The binder covers a surface of a Paenibacillus DUF4467 domain-containing protein where strands, neighbouring loops and a helical segment meet. Methionine, valine, phenylalanine and leucine side chains form a hydrophobic patch there, bordered by glutamate, lysine, serines and asparagines.

Target sequence: MKFLFPVVFLVALTGCVRSDVQSFASNKMINWENRVYMVTDQQVKNTDKLLGTIKLKSDKEKDLNANYSSNFYSVGTAVYSIVGLDYKDSIAIQEDGDKYFKANSNK

Starting design, a 76-residue minibinder: DDEDDADDAAEDATPAEEGETPAEHLVRLEAIINFYQKLLAFSQGNPKYREMRRHSRRMIRRLKRRYRRVAAELAA

Folding the sequences together gives this model.
């Protein structure tokens, strides 16, 4: 049964919700070591070190700056560094087992 | 952008939580302001993030106003 996952949520975001606003609530964000990272659609395969896991999932204002938190990723989701990249610029977040997506911080 | 002074008078951004002292409230307000300052920096120069930038500026303005009021209450 682990092969039957609802593909709908990602496709629905791209196909059904065409808001003329890019609200911050529609962005997948990660707070990590005093930086905010925005998750992109770019997959990476060259992960390096396990940096840790998400400790808090929340979209509430009181938790916005909580370290190791995300508005989207569940507690326990793994975060990795990327070979050749500074973790202060980019990290990788693990989805669906073997999929890793690049997340970028501000410069 | 001259029109940024639209009515933001419904200004209860981040009220005190139960049991929170004014000093603790100021610390938390500063943390939330810091978060939005990071979003503002991230969104600069990119039209894709225009709404994020606008929201961040609005929230920073509201939160700084609240901070000033709480700080004045603490000083009294």
């Amino acid at each position: 049964m682990k092969f039957l996952f609802p593909v709908v949520f990602l496709v629905a975001l791209t196909g059904c919700v065409r808001s003329d606003v890019q609200s911050f609530a529609s962005n997948k964000m990660i707070n990590w070591e005093n930086r905010v990272y925005m998750v992109t659609d770019q997959q990476v395969k060259n992960t390096d070190k396990l940096l840790g896991t998400i400790k808090l999932k929340s979209d509430k204002e009181k938790d916005l700056n909580a370290n190791y938190s995300s508005n989207f990723y569940s507690v326990g989701t793994a975060v990795y560094s990327i070979v050749g990249l500074d973790y202060k610029d980019s990290i990788a977040i693990q989805e669906d087992g073997d999929k890793y997506f690049k997340a970028n911080s501000n410069k | 952008d001259d029109e940024d002074d639209a009515d933001d008078a419904a200004e209860d951004a981040t009220p005190a939580e139960e049991g929170e002292t004014p000093a603790e409230h100021l610390v938390r307000l500063e943390a939330i302001i810091n978060f939005y300052q990071k979003l503002l920096a991230f969104s600069q120069g990119n039209p894709k993030y225009r709404e994020m930038r606008r929201h961040s500026r609005r929230m920073i303005r509201r939160l700084k106003r609240r901070y000033r009021r709480v700080a004045a209450e603490l000083a009294a």

At the start, the binder's second helix presents Ile32, Phe35, Tyr36, Lys38 and Phe42 to this surface. Its third helix adds Met52 and His55, and a loop adds Thr14. All structures and outcomes here are computed, with each comparison resting on a predicted interface score that no experiment has confirmed.

## Variant 1: positions 17 and 35

With aspartate in place of Glu17 and alanine in place of Phe35, the variant scores below the starting design, which remains the current lead. Binder Glu17 only grazes target Lys62, whereas Phe35 sits against target Met29, Val36, Leu64 and Asn65. The variant cannot be placed reliably on the target. Loss of the aromatic ring is the likelier cause, although the two mutations are not separated.

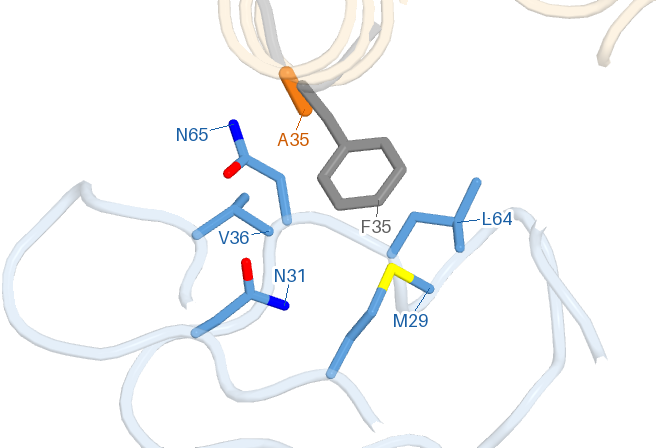
Alanine (orange) in place of Phe35 (gray), overlaid on the earlier pose, with target Met29, Val36, Leu64 and Asn65 (blue). Throughout, dashed lines are the polar contacts of just the one model drawn; the text follows the consensus of the predictions, so the two can differ.

## Variant 2: position 52

Alanine in place of Met52 scores below the current lead. The methionine reaches from the third helix to target Met38, and without it the binding mode is uncertain. Alanine is probably too short to cover this part of the hydrophobic patch.

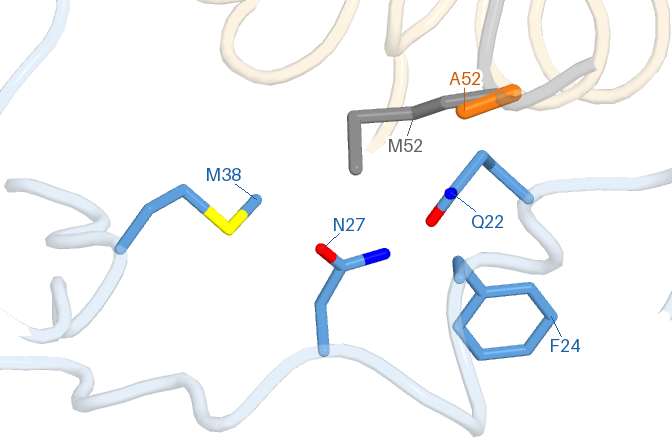
Alanine in place of Met52, overlaid on the earlier pose, with target Phe24, Asn27 and Met38.

## Variant 3: position 35

Placing aspartate in place of Phe35 gives a score below the current lead. No dependable pose emerges. A short, charged group is likely a poor substitute for a ring lying against target Met29, Val36 and Leu64, since burying a carboxylate strips away its water.

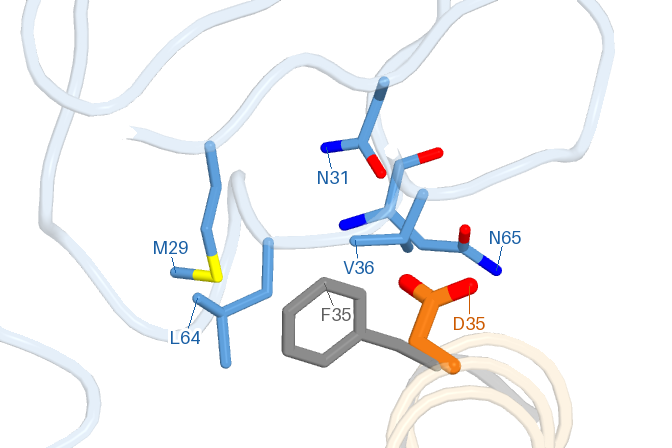
Aspartate in place of Phe35, overlaid on the earlier pose, with target Met29, Val36, Leu64 and Asn65.

## Variant 4: position 39

The variant with glutamate in place of Leu39 scores below the current lead. This second-helix leucine only brushes target Phe24's neighbours Met29, Val36 and Met38, yet the prediction becomes unsure of the complex once it is replaced. The position faces nonpolar side chains, which presumably offer a charge no compensation.

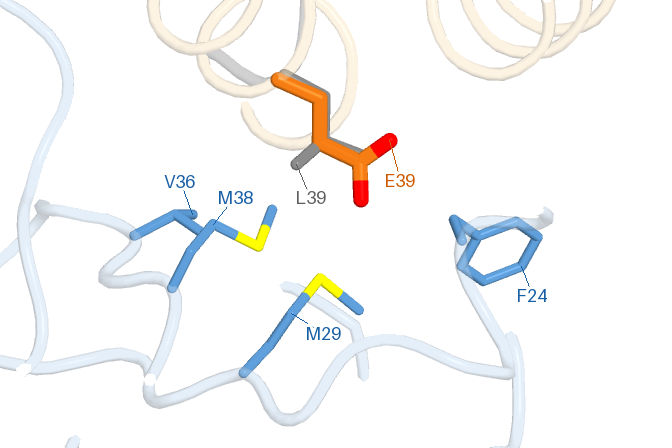
Glutamate in place of Leu39, overlaid on the earlier pose, with target Phe24, Met29, Val36 and Met38.

## Variant 5: positions 32 and 59

Methionine in place of Ile32, together with isoleucine in place of Met59, scores about level with the current lead, and neither is kept. Binder residue 32 moves its contact from target Glu61 to Lys62, while residue 59 still only skims Glu61. Hydrogen bonds form from binder Tyr36 to target Glu61 and from binder Ala41 to target Asn106. Those from binder Thr14 and Ala31 disappear, so gains and losses may cancel.

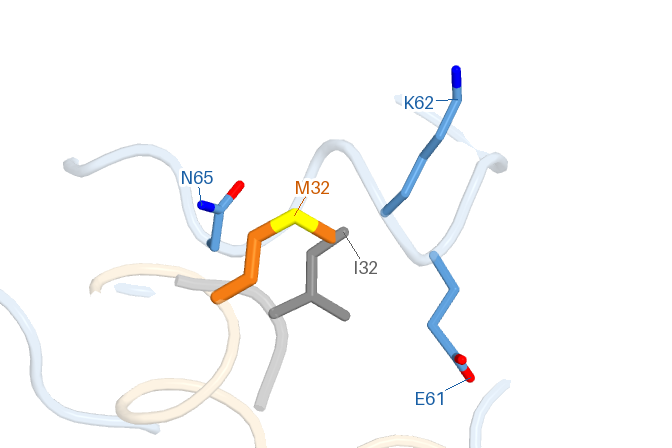
Methionine in place of Ile32, with target Glu61, Lys62 and Asn65.

## Variant 6: position 35

Leucine in place of Phe35 scores far above the starting design and becomes the current lead. The pose shifts: leucine keeps target Leu64 and Asn65 as partners but exchanges Met29 and Val36 for Phe24 and Glu61. Binder Arg28 and Ile32 now rest against target Lys62, and binder Tyr36 leaves Leu64 to hydrogen-bond with Glu61. The hydrogen bonds from binder Thr14 and Ala31 are lost. The benefit may come from reseating the whole helix more than from leucine's own contacts.

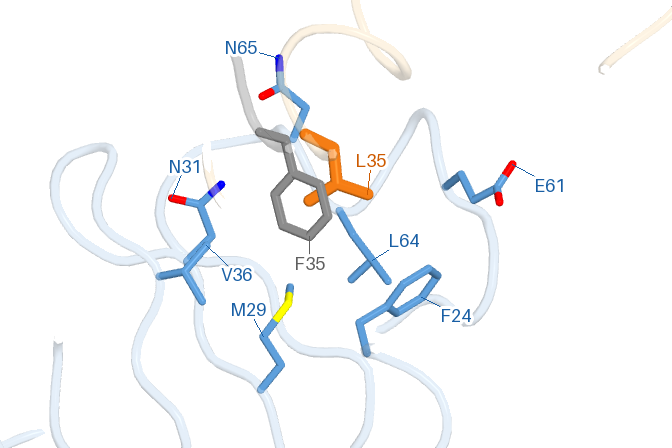
Leucine in place of Phe35, with target Phe24, Met29, Val36, Glu61, Leu64 and Asn65.

## Variant 7: position 39

In the Leu35 background, glutamate in place of Leu39 scores far below the current lead. Binder Leu39 now lies against target Phe24 and Val36, and the variant has no well-defined placement. Closer hydrophobic contact may explain why the same charge costs more than before.

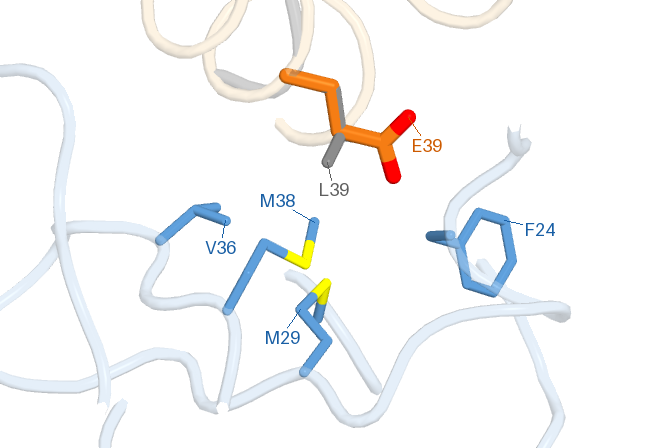
Glutamate in place of Leu39, overlaid on the earlier pose, with target Phe24, Met29, Val36 and Met38.

## Variant 8: positions 39 and 51

Asparagine in place of Leu39 and lysine in place of Glu51 together score far below the current lead. Leu39 had met target Phe24 and Val36, and Glu51, on the third helix, had met target Val21. The new pose is unreliable. A polar residue 39 again seems unsuitable, but the charge reversal at 51 could contribute.

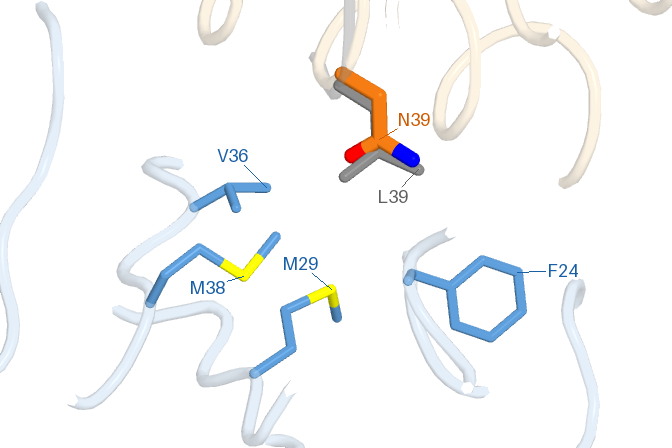
Asparagine in place of Leu39, overlaid on the earlier pose, with target Phe24, Met29, Val36 and Met38.

## Variant 9: positions 31 and 35

Combining isoleucine in place of Ala31 with tyrosine in place of Leu35 puts the score below the current lead. Ile31 makes fuller contact with target Lys62 and Asn65. Tyr35 retains target Glu61, Leu64 and Asn65 but loses Phe24, which binder His55 picks up. Binder Asn34 also gains a hydrogen bond to Asn65. These contacts do not explain the decline.

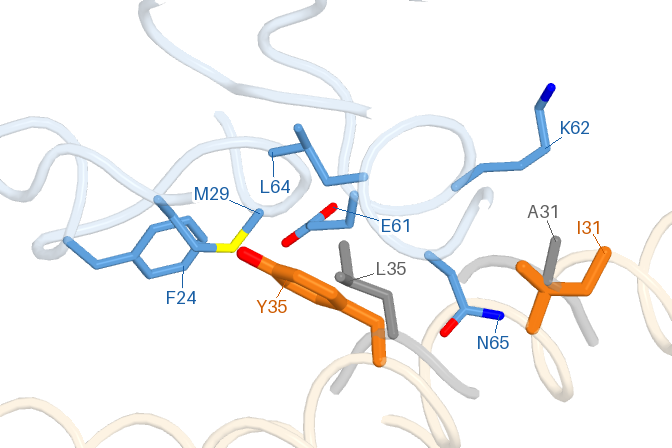
Tyrosine in place of Leu35 and isoleucine in place of Ala31, with target Phe24, Glu61, Lys62, Leu64 and Asn65.

## Variant 10: position 42

Leucine in place of Phe42 scores far below the current lead. The phenylalanine spans target Val36, Met38, Ser105 and Asn106, with a backbone hydrogen bond to the last. With leucine, the binder finds no convincing position. Hydrophobicity alone appears insufficient here, and the broad, flat ring may be needed to bridge strand and loop.

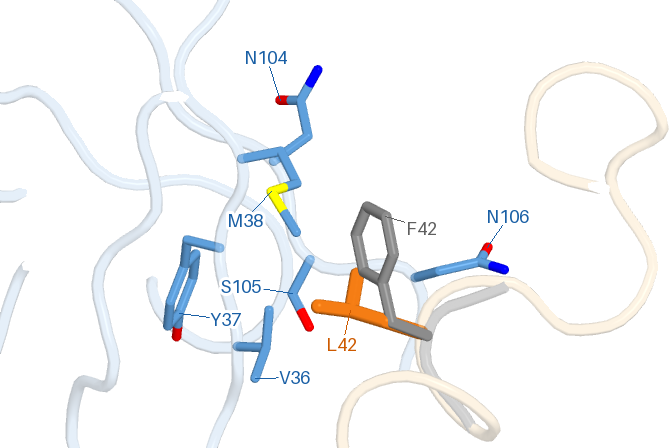
Leucine in place of Phe42, overlaid on the earlier pose, with target Val36, Met38, Ser105 and Asn106.

## Variant 11: positions 42 and 55

With arginine in place of Phe42 and lysine in place of His55, the design scores far below the current lead. Its placement is uncertain. Binder His55 has no consistent partner in the lead, so replacing the ring over target Val36 and Met38 with a charge is the more plausible cause, though it is not tested alone.

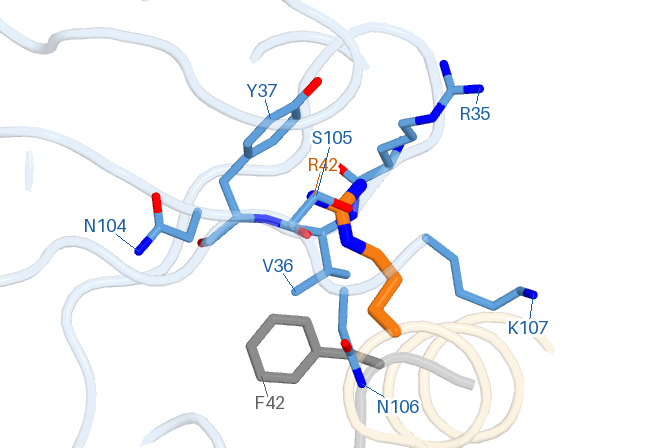
Arginine in place of Phe42, overlaid on the earlier pose, with target Val36, Ser105 and Asn106.

## Variant 12: positions 35 and 37

Phenylalanine in place of Leu35, paired with glutamate in place of Gln37, scores far below the current lead. Leu35 had contacted target Phe24, Glu61, Leu64 and Asn65, while Gln37 had no stable contact. The variant yields no trustworthy pose. Undoing the earlier leucine mutation may account for this, but the added negative charge cannot be excluded.

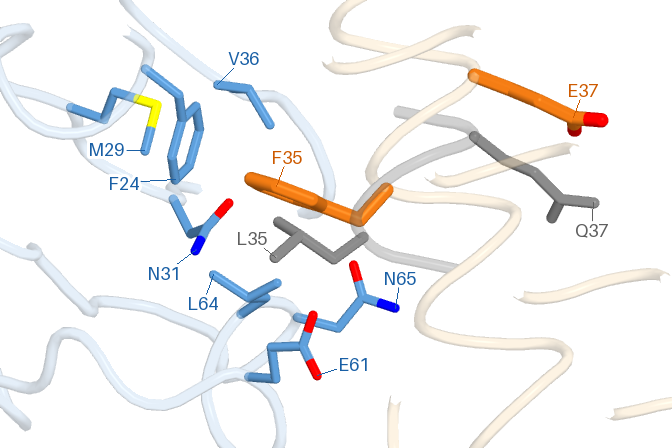
Phenylalanine in place of Leu35 and glutamate in place of Gln37, with target Phe24, Met29, Glu61, Leu64 and Asn65.

## Variant 13: position 14

Histidine in place of Thr14 scores above the current lead and is carried forward alongside Leu35. In this binder loop, threonine had only grazed target Glu61, whereas histidine hydrogen-bonds to it. The longer side chain plausibly restores a link lost when the pose shifted. Binder His55 also gains a hydrogen bond to the backbone of target Asp20.

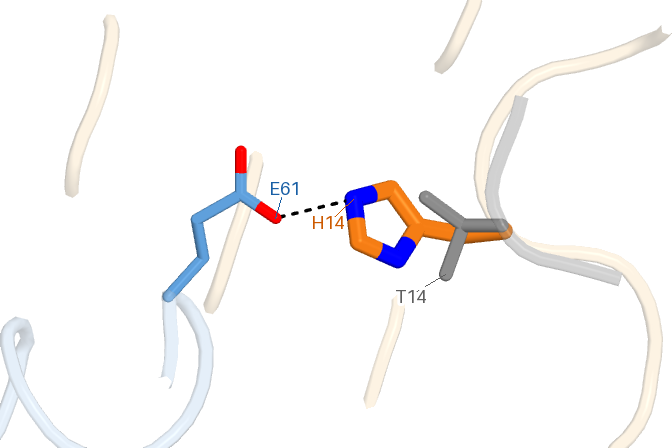
Histidine in place of Thr14, with target Glu61.

## Variant 14: positions 35 and 37

Phenylalanine in place of Leu35, paired with lysine in place of Gln37, scores above the current lead, and both mutations are kept. The ring preserves leucine's contacts with target Glu61, Leu64 and Asn65, including a backbone hydrogen bond to Asn65, and adds Phe24 and Met29. Binder Leu39 loses target Val36, and binder Ala41 loses target Lys107.

Lys37, like the glutamine before it, has no regular partner. This design differs from variant 12 in both His14 and the charge at 37, so the value of Phe35 appears to depend on context, and no single mutation can take the credit.

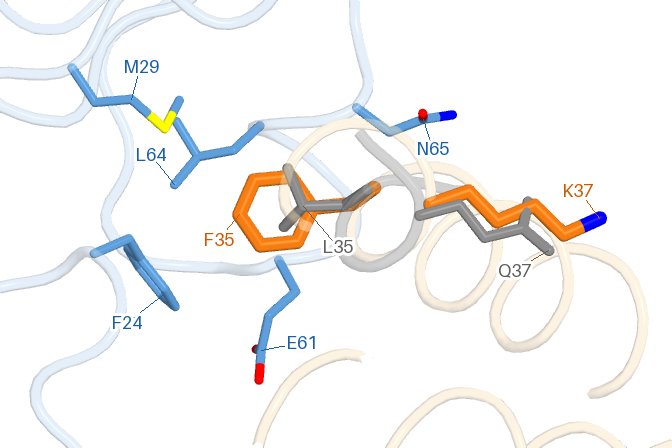
Phenylalanine in place of Leu35 and lysine in place of Gln37, with target Phe24, Met29, Glu61, Leu64 and Asn65.

## Variant 15: position 28

Threonine in place of Arg28 scores on a par with the current lead, which retains arginine. Either side chain leans on target Lys62, and the variant adds a salt bridge between that lysine and binder Glu17. Arginine's length and charge therefore seem dispensable.

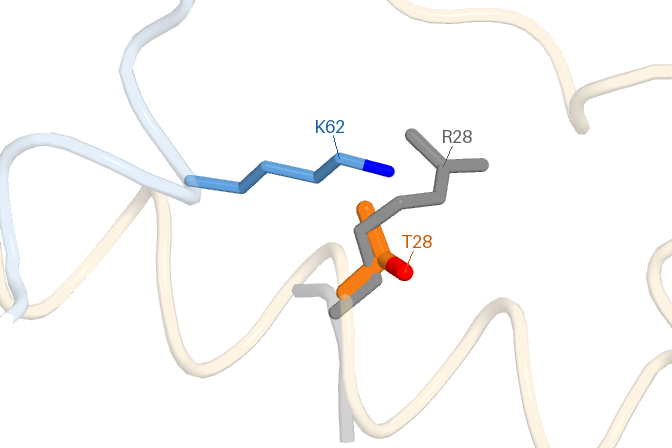
Threonine in place of Arg28, with target Lys62.

## Variant 16: position 32

The score with tyrosine in place of Ile32 falls far below the current lead. Isoleucine had fitted against target Glu61 and Lys62. Tyrosine instead contacts Lys62 and Asn65 and hydrogen-bonds to the Lys62 backbone as the pose shifts. Despite some new contacts elsewhere, binder His14 loses its bond to Glu61, and binder Arg28 and Ala31 leave Lys62. The bulky ring probably displaces more useful interactions than it supplies.

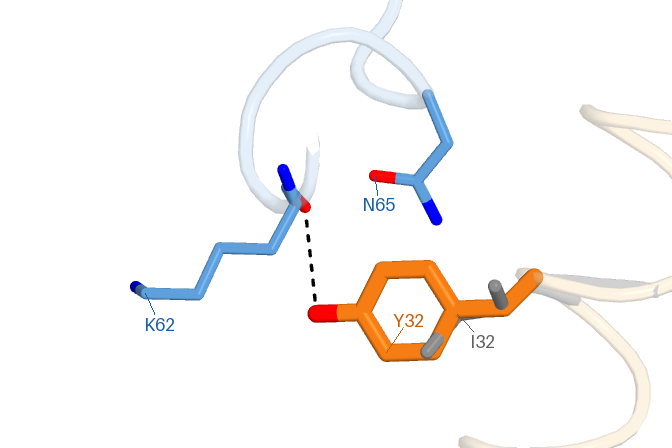
Tyrosine in place of Ile32, with the old binder overlaid on the new pose beside target Lys62 and Asn65.

## Variant 17: position 38

Histidine in place of Lys38 scores far below the current lead. The hydrogen bond to target Asn65 survives, but contact with target Asn34 is lost, and binder Phe35 no longer nestles against Asn65. Lysine's long, flexible chain may serve both asparagines in a way that a compact ring cannot.

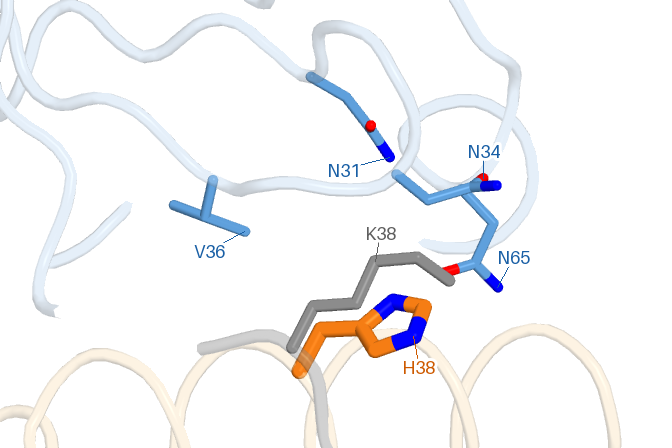
Histidine in place of Lys38, with target Asn31, Asn34, Val36 and Asn65.

## Variant 18: position 32

A variant carrying histidine in place of Ile32 scores far below the current lead. Like tyrosine, histidine contacts target Lys62 and Asn65 and gives up Glu61. Again binder His14 loses its hydrogen bond and binder Arg28 and Ala31 lose Lys62, which new contacts from binder His14, Phe35 and Lys38 apparently fail to offset. Since methionine also left Glu61 at little cost in an earlier background, ring shape or polarity is the likelier problem.

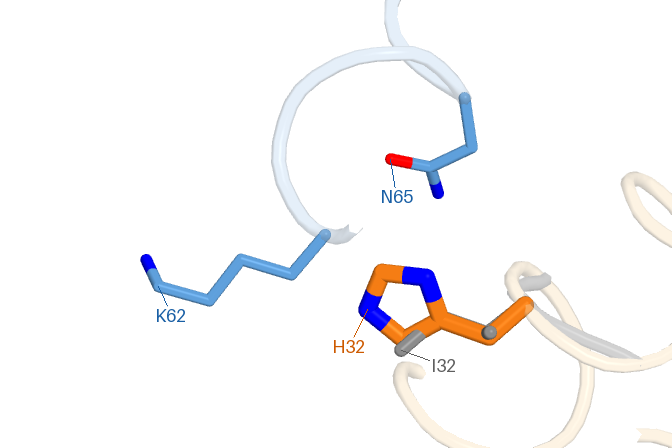
Histidine in place of Ile32, with the old binder overlaid on the new pose beside target Lys62 and Asn65.

## The resulting design

Variant 14 is the best design overall, scoring far above the start with a confidently predicted interface. It carries histidine in place of Thr14 and lysine in place of Gln37, while position 35 has returned to phenylalanine.

Final sequence: DDEDDADDAAEDAHPAEEGETPAEHLVRLEAIINFYKKLLAFSQGNPKYREMRRHSRRMIRRLKRRYRRVAAELAA

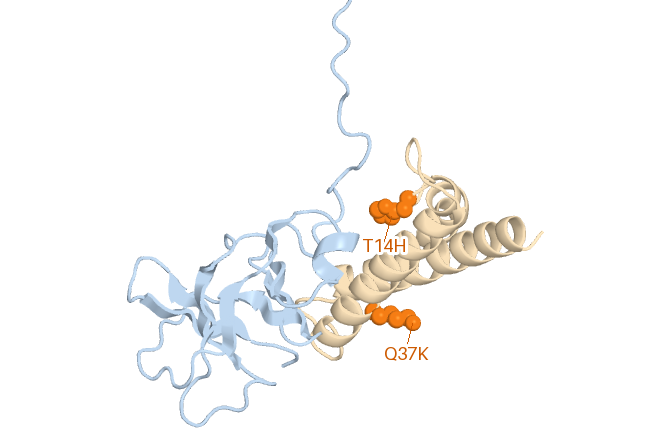
The final complex, with the target in pale blue, the binder in pale orange and the side chains that differ from the start as orange spheres.

## What the predictions favor

The predictions favor a helix that lays hydrophobic side chains across target Phe24, Met29, Val36, Met38 and Leu64. On the binder, this means phenylalanine at 42, leucine at 39 and, depending on the surrounding sequence, phenylalanine or leucine at 35, supported by Met52 from the next helix.

At the polar rim, they favor binder His14 and Tyr36 hydrogen-bonding to target Glu61, binder Lys38 reaching target Asn34 and Asn65, and a nonaromatic hydrophobic residue at 32 beside target Lys62. Position 28 accepts arginine or threonine, and the separate contribution of binder Lys37 is unresolved.

The changes to avoid for predicted binding are aspartate at 35, glutamate at 39, leucine at 42, alanine at 52, histidine at 38 and polar rings at 32. Paired mutations also caution against alanine or tyrosine at 35, asparagine at 39 and arginine at 42.